# Nanobody mutations against a Flavobacterium sorting-domain protein

A lone phenylalanine marks the binding site on our target, a T9SS type A sorting domain-containing protein from Flavobacterium. It sits on a strand leading into a short loop, with hydrophobic side chains and several lysines on the surrounding strands. The binder is a 122-residue nanobody. Every structure and binding outcome here comes from computation rather than measurement.

Target sequence: AGVYTVDALVQMPNYNDLQLSATMTIDNATITGVMFNNGTFTYDGTAHSIFVSGTTAGATVIYTITDSQNNTQPGNSAVNVGVYTVTAIISMANYENLELQAILTIDNDLGISESEEETKISVYPNPFTDIIKVSKIENVKVIYVFDISGRLVRTLAPSTELNLSNLAQESYLLVIVMENNYKKSFKIIKK

Starting nanobody: QVQLQESGGGLVQAGGSLRLSCAASGSLSDLFAMGWYRQAPGKEREFVATIFWFGWPGYADSVKGRFTISRDNAKNTVYLQMNSLKPEDTAVYYCAVLLLDVDGDDPVTRYWGQGTQVTVSS

Modelled complex:
């Protein structure tokens, strides 16, 4: 990329030289195909990292990590329990820089977690026999139940009581979709 | 667009082990699960194992205790460690990425790899 000058000198016997000049501009391209996914790890006293994917040879990635108290430092790794924002700047010759962010979470329990979000919706009992109660349904758009293969087994309208008596005695994933398309997920166990 | 790169298949004697891997790239912002399915000749593709975005694994009954699924979230790579292999495990194994998109009647979009052959000789 850059701005280039192209000069031409035209010479002919018995004529004065002719000097011509022109400008050529080559713009930077855009980086595509790069992903930066959130990562969640259980605290174990060792460092855990998240990385961008989809970069090509010649790309440089620089990370910074910010903890929940707004302390920022170089890197993409954490040890201690917390929620961290990792920023990646991807650069490559003749390309505009790309900035991506992802969340790194280190917690004490690998159960279903809504991360730093306080428990706004809860489901109970778990394990359940026939009925699961949902603590709040305000702004809930739809409720899905998936089996362990990720197959959709129920689509339910928002309700404070969900009748799931027809499910086999297995574990399922209950996903509550909010009107703003935010999703809340719960591991549920049918007895 | 999601791109899947599988490896690790092959021929193995009964009782042996293989490790499959699958690297995912592309548009993974709605990642719901990654997993493995298999298809033997003349049969329907069947579920083998999944791992949800928060690390919860699920297994088909036929492979429980023998197969272990794991994922490196930072690399978007899923692994299937297959131990105590049986001739009945012979199939083409497909990596899958499941995205959760709440529009439409089926909120799960599945992307499939090209498959890797696993052959277990008796």
């Amino acid at each position: 990329a850059g701005v280039y000058t192209v000069d031409a000198l035209v010479q002919m016997p018995n004529y004065n030289d002719l000097q011509l000049s022109a400008t050529m501009t080559i713009d930077n391209a855009t980086i595509t195909g790069v992903m930066f996914n959130n990562g969640t790890f259980t605290y174990d006293g060792t460092a855990h990292s998240i990385f961008v994917s989809g970069t090509t040879a010649g790309a440089t990635v620089i990370y910074t990590i910010t903890d929940s108290q707004n302390n920022t430092q170089p890197g993409n790794s954490a040890v201690n329990v917390g929620v961290y924002t990792v920023t990646a700047i991807i650069s490559m010759a003749n390309y505009e820089n790309l900035e991506l962010q992802a969340i790194l979470t280190i917690d004490n329990d690998l159960g279903i977690s809504e991360s730093e979000e306080e428990t706004k919706i809860s489901v109970y009992p778990n394990p359940f026999t026939d009925i699961i109660k949902v603590s709040k349904i305000e702004n809930v758009k739809v409720i899905y139940v998936f089996d362990i293969s990720g197959r959709l087994v129920r689509t339910l309208a928002p309700s404070t009581e969900l009748n799931l008596s027809n499910l086999a005695q297995e574990s399922y994933l209950l996903v509550i979709v909010m009107e703003n398309n935010y999703k809340k997920s719960f591991k549920i166990i049918k007895k | 667009q999601v791109q899947l790169q599988e490896s690790g298949g092959g021929l193995v004697q009964a009782g042996g082990s293989l490790r499959l891997s699958c690297a995912a790239s592309g548009s993974l912002s709605d990642l719901f699960a990654m997993g493995w399915y298999r298809q033997a000749p003349g049969k329907e593709r069947e579920f083998v194992a999944t791992i949800f975005w928060f690390g919860w694994p699920g297994y088909a009954d036929s492979v429980k205790g023998r197969f272990t699924i794991s994922r490196d979230n930072a690399k978007n790579t899923v692994y299937l460690q297959m131990n105590s292999l049986k001739p009945e495990d012979t199939a083409v194994y497909y990596c899958a990425v499941l995205l959760l998109d709440v529009d439409g009647d089926d909120p799960v979009t599945r992307y499939w790899g090209q498959g890797t052959q696993v052959t277990v000789s008796s």

Numbering is sequential along each chain, not by an antibody scheme. At the start, the nanobody's framework and CDR2 meet the target's Ile148 and Ser149, while CDR1 and CDR3 cover the target's Phe146. Each trial mutates the reference, meaning the best nanobody so far.

## Trial 1: Phe52→Ile and Val108→Leu

The binder with Phe52→Ile and Val108→Leu is a far weaker predicted hit than the reference. In CDR2, Phe52 spans the target's Ile148, Gly150 and Leu173, whereas isoleucine reaches only Leu173. In CDR3, Leu108 keeps the target's Phe146 and adds Gly150. Losing the broad ring is a plausible cause, though the pair is not separated. Neither mutation is kept.

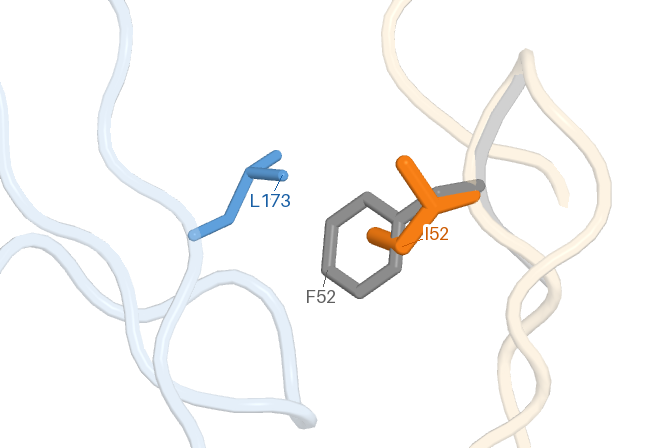
Phe52→Ile near the target's Leu173, with the old side chain gray, the new one orange and target residues blue. Dashes in these pictures mark polar contacts in a single prediction; the description keeps to bonds found in a majority of the models.

## Trial 2: Gly26→Ala

Predicted binding after Gly26→Ala is essentially unchanged. Neither residue at this CDR1 position makes lasting contact with the target, so the added methyl group has little to offer. Gly26 stays.

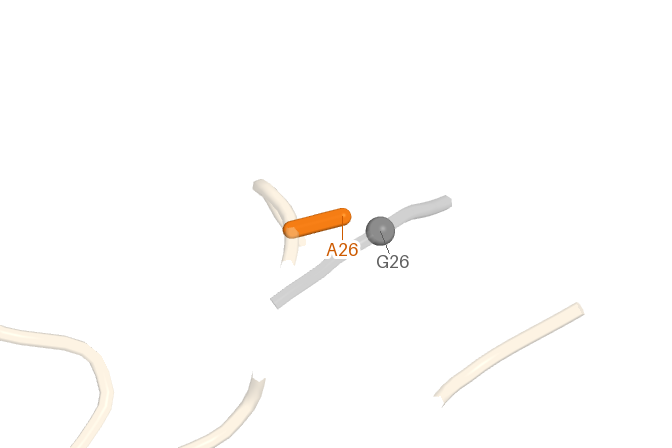
Gly26→Ala, with no target residue close enough to draw.

## Trial 3: Leu100→Gln and Arg110→Tyr

When Leu100→Gln and Arg110→Tyr are modeled in CDR3, the complex is destabilized. Leu100 lies against the target's Phe146 and Lys183, but glutamine retains only Lys183. Tyr110 preserves arginine's hydrogen bond to the backbone of the target's Gly150. Suspicion therefore falls on the polar amide, a poor replacement for leucine beside an aromatic ring. Both mutations are dropped.

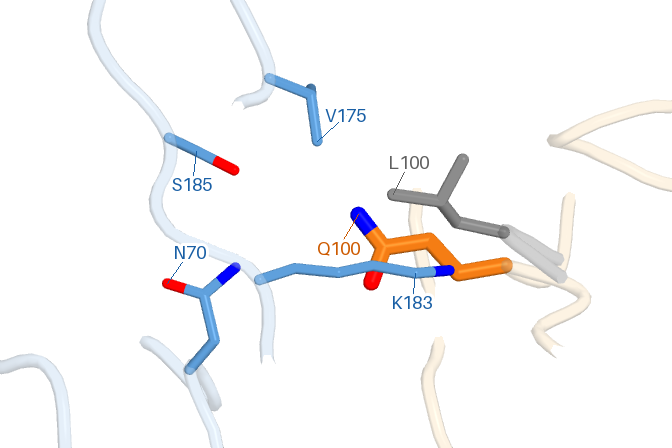
Leu100→Gln with the target's Asn70, Val175, Lys183 and Ser185.

## Trial 4: Trp53→Tyr and Arg110→Trp

All told, the Trp53→Tyr and Arg110→Trp variant is predicted to bind more strongly. In CDR2, Trp53 merely rests against the target's Ser185, while tyrosine hydrogen-bonds to it. Trp110 gives up the backbone hydrogen bond and lies against the target's Gly150, where the absence of a side chain can let a ring approach closely.

The nanobody also resettles, bringing Phe32 to the target's Val175 and Leu100 to its Tyr144, although Val102 leaves its Lys183. The credit cannot be divided, and both mutations enter the reference.

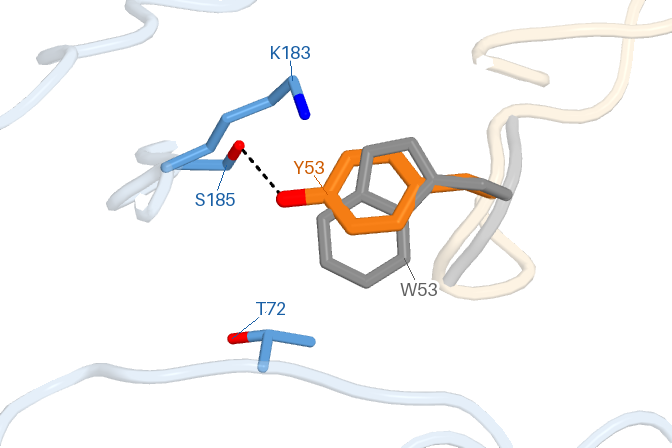
Trp53→Tyr with the target's Thr72, Lys183 and Ser185.

## Trial 5: Tyr59→Ser

The binder with Tyr59→Ser is a comparable predicted hit to the reference. Either side chain at this CDR2 position only grazes the target's Ile148, suggesting that the ring contributes little to the interface. Tyr59 remains.

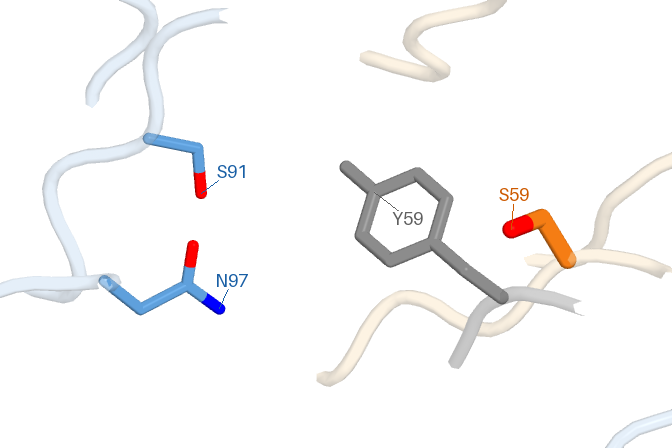
Tyr59→Ser with the target's Ser91 and Asn97.

## Trial 6: Gly58→Pro and Leu98→Ile

Predicted binding after Gly58→Pro and Leu98→Ile improves. Gly58 hardly reaches the target's Ile148, whereas proline sets a nonpolar ring against it and may also stiffen CDR2. In CDR3, Ile98 keeps leucine's contact with the target's Gly150 but loses Phe146. Proline offers the readier explanation, although it is not tested alone. Both are carried forward.

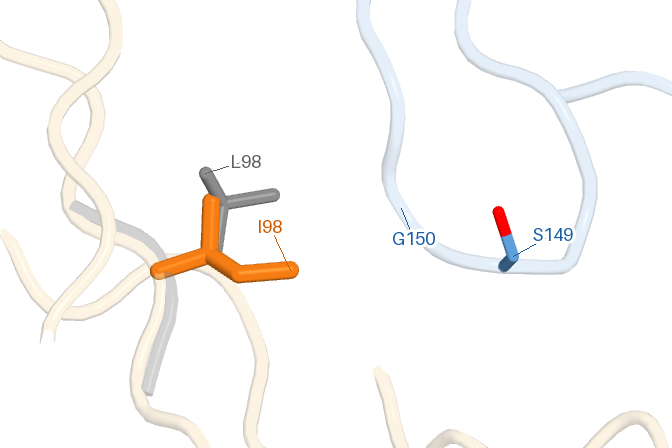
Leu98→Ile with the target's Ser149 and Gly150.

## Trial 7: Phe52→Ser and Pro107→Leu

When Phe52→Ser and Pro107→Leu are modeled, the complex is severely destabilized. The variant cannot be placed reliably, so its contacts are unknown. It removes the ring spanning the target's Ile148, Gly150 and Leu173, along with a rigid CDR3 residue resting on the target's Tyr144. The result agrees with trial 1 in suggesting that Phe52 matters, but either mutation could contribute. The reference stands.

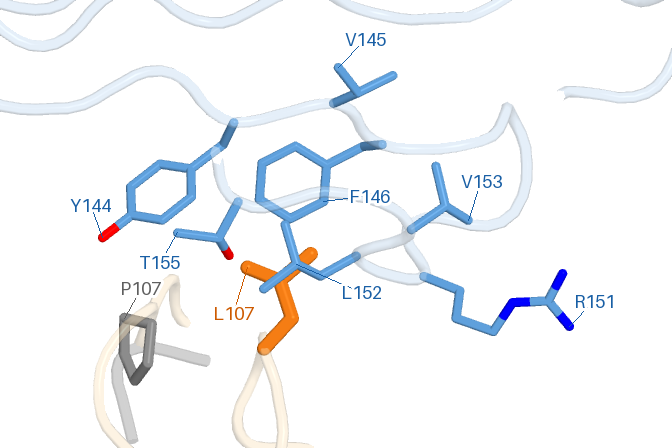
Pro107→Leu, laid onto the earlier design's pose, with target residues including Tyr144, Phe146 and Leu152.

## Trial 8: Phe32→Ser

All told, the Phe32→Ser variant is expected to bind far more weakly. In CDR1, Phe32 covers a hydrophobic patch formed by the target's Phe146, Leu173 and Val175. Serine holds none of it, and the nanobody's Ile98 also loses the target's Gly150. This single mutation implicates position 32 directly, probably because serine is too small and polar to bury the patch. Phe32 is retained.

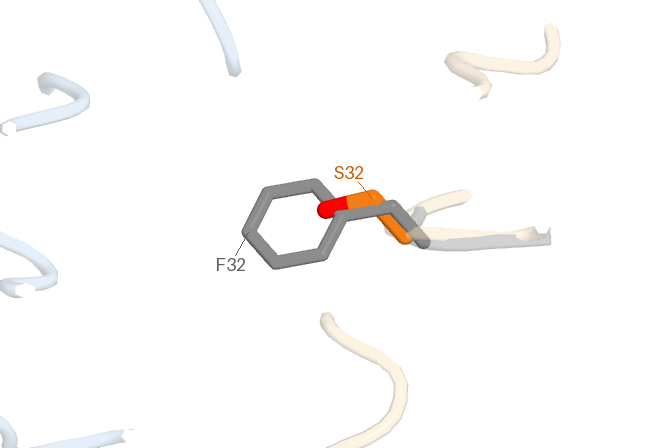
Phe32→Ser, with no target residue near enough to show.

## Trial 9: Phe32→Leu and Val102→Leu

The binder with Phe32→Leu and Val102→Leu is about as good a predicted hit as the reference. Leu32 keeps the target's Phe146 but loses Leu173 and Val175. In CDR3, Leu102 retains valine's contacts with the target's Val177 and Asn181 and adds a backbone hydrogen bond to Lys141. Either a sizeable aliphatic residue suffices at 32, or the gain at 102 offsets a loss. Neither is adopted.

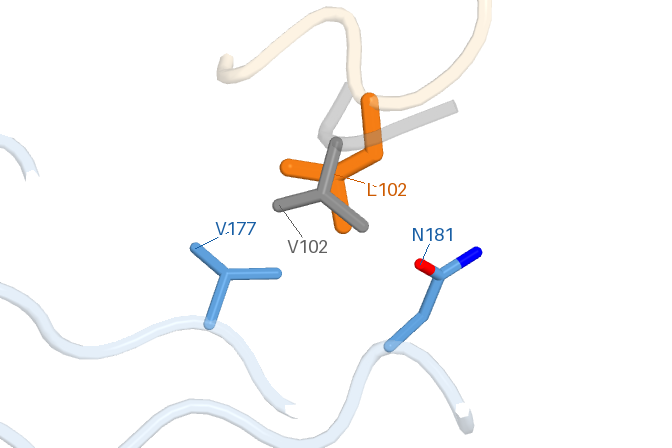
Val102→Leu with the target's Val177 and Asn181.

## Trial 10: Tyr53→Leu and Pro58→Leu

Predicted binding after Tyr53→Leu and Pro58→Leu falls sharply. Tyr53 lies along the target's Lys183 and hydrogen-bonds to Ser185; leucine, with no polar group, keeps neither contact. Leu58 still meets the target's Ile148, but the nanobody's Phe52 and Trp56 both lose it. The pair appears to unsettle CDR2 broadly and is discarded.

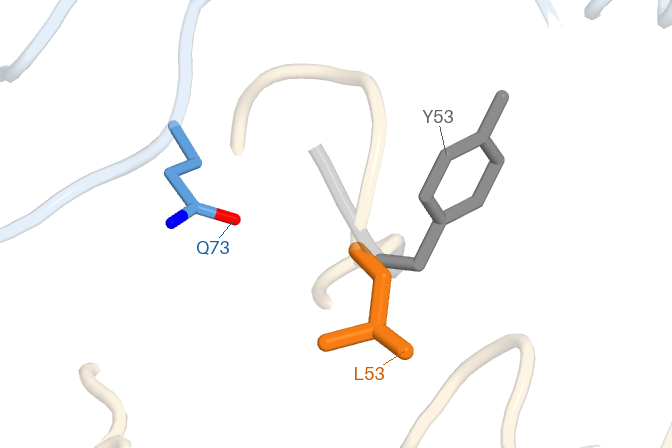
Tyr53→Leu with the target's Gln73.

## Trial 11: Tyr53→Leu and Trp56→Tyr

When Tyr53→Leu and Trp56→Tyr are modeled, the complex is less stable. Leu53 again abandons the target's Lys183 and Ser185, only brushing Thr64 and Thr72. In CDR2, Trp56 bridges the target's Ile148, Leu173 and Lys187, while the smaller tyrosine reaches just Lys187. Both losses could matter, and neither mutation is kept.

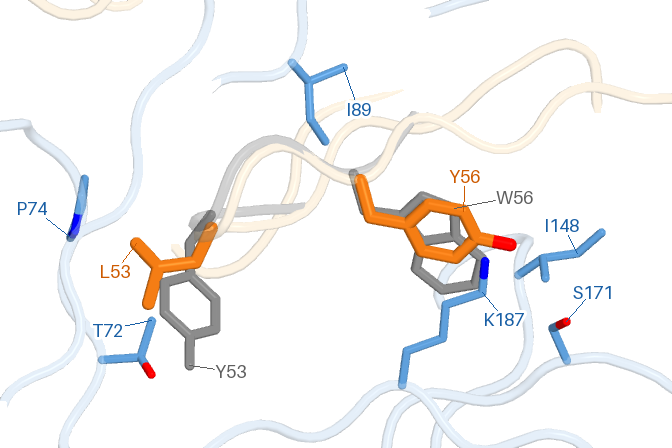
Trp56→Tyr and Tyr53→Leu with target residues including Thr72, Ile148, Ser171 and Lys187.

## Trial 12: Phe32→Ala and Trp110→Phe

All told, the Phe32→Ala and Trp110→Phe variant is predicted to bind much more weakly. Alanine, like serine, leaves the target's Phe146, Leu173 and Val175. Phe110 stays on the target's Gly150 and adds Arg151, while the nanobody's Tyr53 loses its hydrogen bond to the target's Ser185. Given trial 8, lost bulk at 32 is the likelier cause, and removing polarity there does not seem enough. The reference is unchanged.

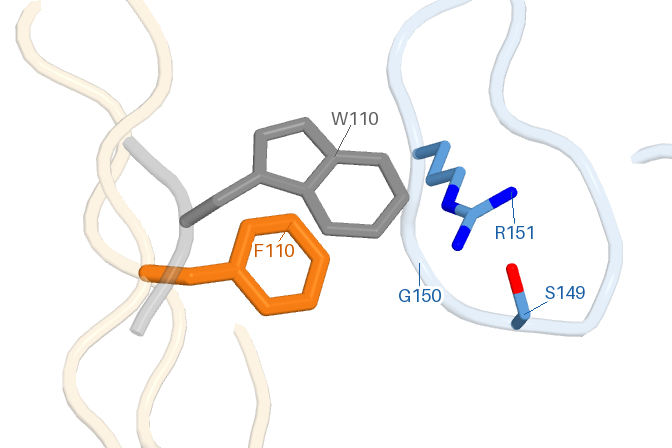
Trp110→Phe with the target's Ser149, Gly150 and Arg151.

## Trial 13: Phe54→Asn

The binder with Phe54→Asn is a stronger predicted hit than the reference. In CDR2, Phe54 touches the target's Leu173 and Ser185. Asparagine gives up Leu173 but hydrogen-bonds to Ser185, and the neighboring Tyr53 settles against that same serine. A small polar residue apparently suits this spot better than a bulky ring. Asn54 joins the reference.

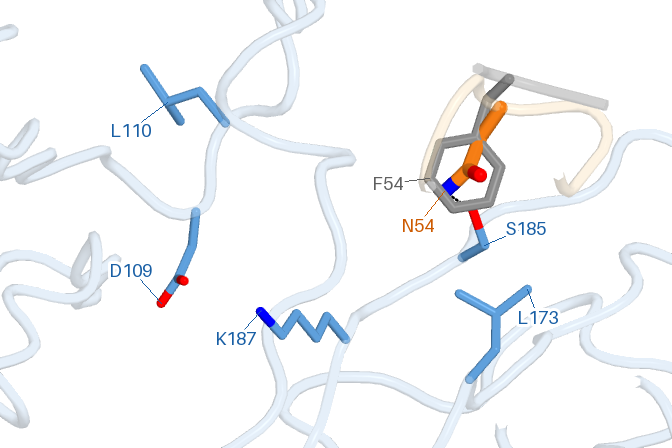
Phe54→Asn with target residues including Leu173, Ser185 and Lys187.

## Trial 14: Thr50→Tyr and Val102→Pro

Predicted binding after Thr50→Tyr and Val102→Pro is reduced. In CDR2, Thr50 hydrogen-bonds to the backbone of the target's Ile148. Tyrosine instead lies over Ser149 and Gly150, and the nanobody's Phe52 loses Ile148. Pro102 keeps the target's Val177 but not Asn181. Crowding at the target loop or a constrained CDR3 backbone could be responsible. Both mutations are dropped.

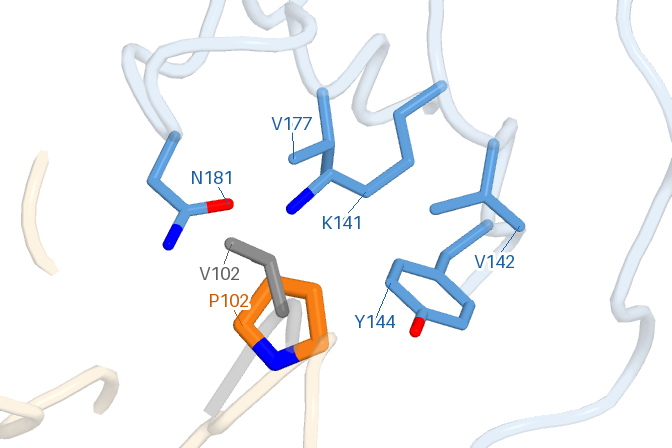
Val102→Pro with target residues including Lys141, Tyr144, Val177 and Asn181.

## Trial 15: Leu100→Glu

When Leu100→Glu is modeled, the complex loses stability. Glutamate forms a salt bridge with the target's Lys183 but surrenders leucine's contacts with Tyr144 and Phe146. The nanobody's Val102 also leaves the target's Val177 and Asn181, and its Asp103 loses a salt bridge to the target's Lys141. Together with trial 3, this suggests that covering the aromatic rings matters more than pairing with the lysine. Leu100 stays.

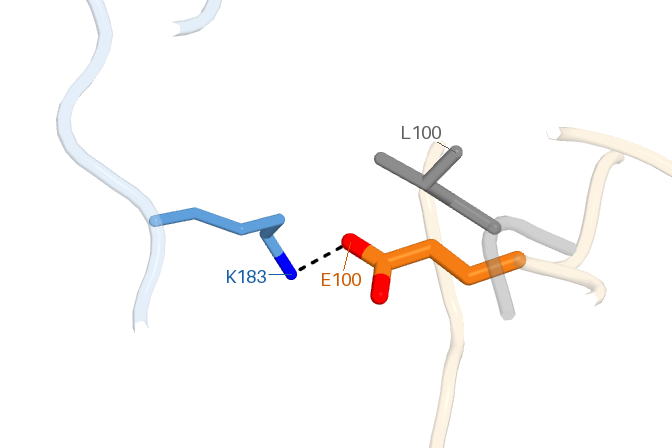
Leu100→Glu with the target's Lys183.

## Trial 16: Asn54→Thr and Val102→Ile

All told, the Asn54→Thr and Val102→Ile variant is expected to bind about as well as the reference. Thr54 loses the hydrogen bond and only skims the target's Ser185. Ile102 keeps the target's Val177 and exchanges Asn181 for Lys141 and Lys183. The effects may cancel, or the benefit at 54 may come mainly from removing phenylalanine. Neither mutation is adopted.

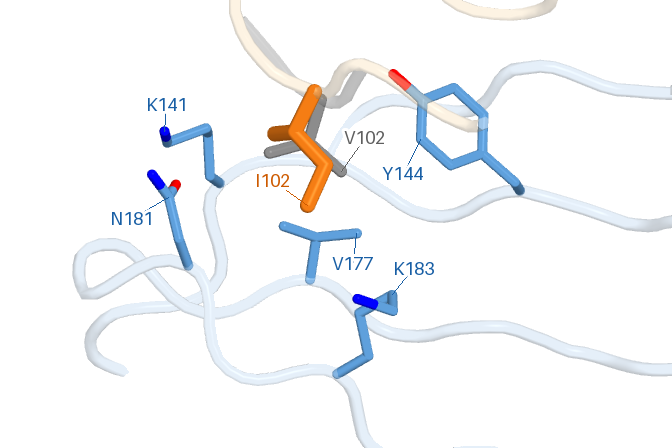
Val102→Ile with the target's Lys141, Tyr144, Val177, Asn181 and Lys183.

## The resulting design

The overall best comes from trial 13 and carries Trp53→Tyr, Phe54→Asn, Gly58→Pro, Leu98→Ile and Arg110→Trp. It is predicted to bind far better than the starting nanobody, with a confidently modeled interface.

Final nanobody: QVQLQESGGGLVQAGGSLRLSCAASGSLSDLFAMGWYRQAPGKEREFVATIFYNGWPPYADSVKGRFTISRDNAKNTVYLQMNSLKPEDTAVYYCAVILLDVDGDDPVTWYWGQGTQVTVSS

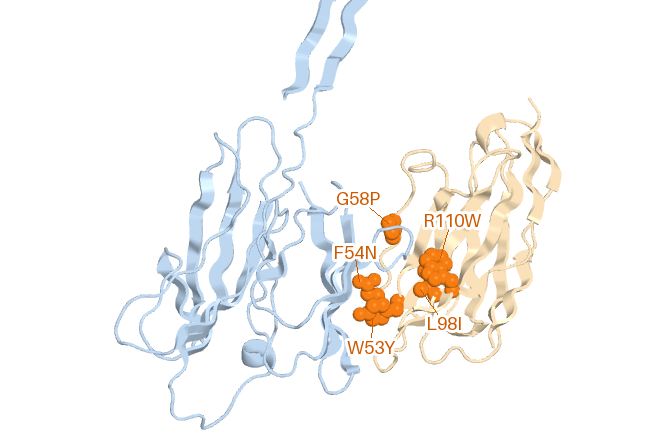
The whole final complex, with the target pale blue, the binder pale orange and side chains that differ from the start as orange spheres.

## What this target wants from a binder

The predictions favor substantial hydrophobic side chains over the target's Tyr144, Phe146, Leu173 and Val175. The nanobody's Phe32 and Leu100 supply them, with the support of single mutations. Paired mutations also point to Phe52 and Trp56 as broad rings covering the target's Ile148 and Leu173.

Around the target's Ile148–Gly150 loop, the favored design combines hydrogen bonds from the nanobody's Tyr37 and Thr50 with nonpolar contacts from Phe47, Pro58, Ile98 and Trp110. Near the target's Ser185, the predictions prefer tyrosine at binder position 53 and a small polar residue at 54. Binder position 102 appears to accept valine, leucine or isoleucine against the target's Val177.

The models argue against tiny residues at binder position 32 and polar or charged ones at 100, even when a salt bridge forms. On the less certain evidence of paired mutations, they also disfavor shrinking the rings at 52 and 56, placing leucine at 53, and combining tyrosine at 50 with proline at 102.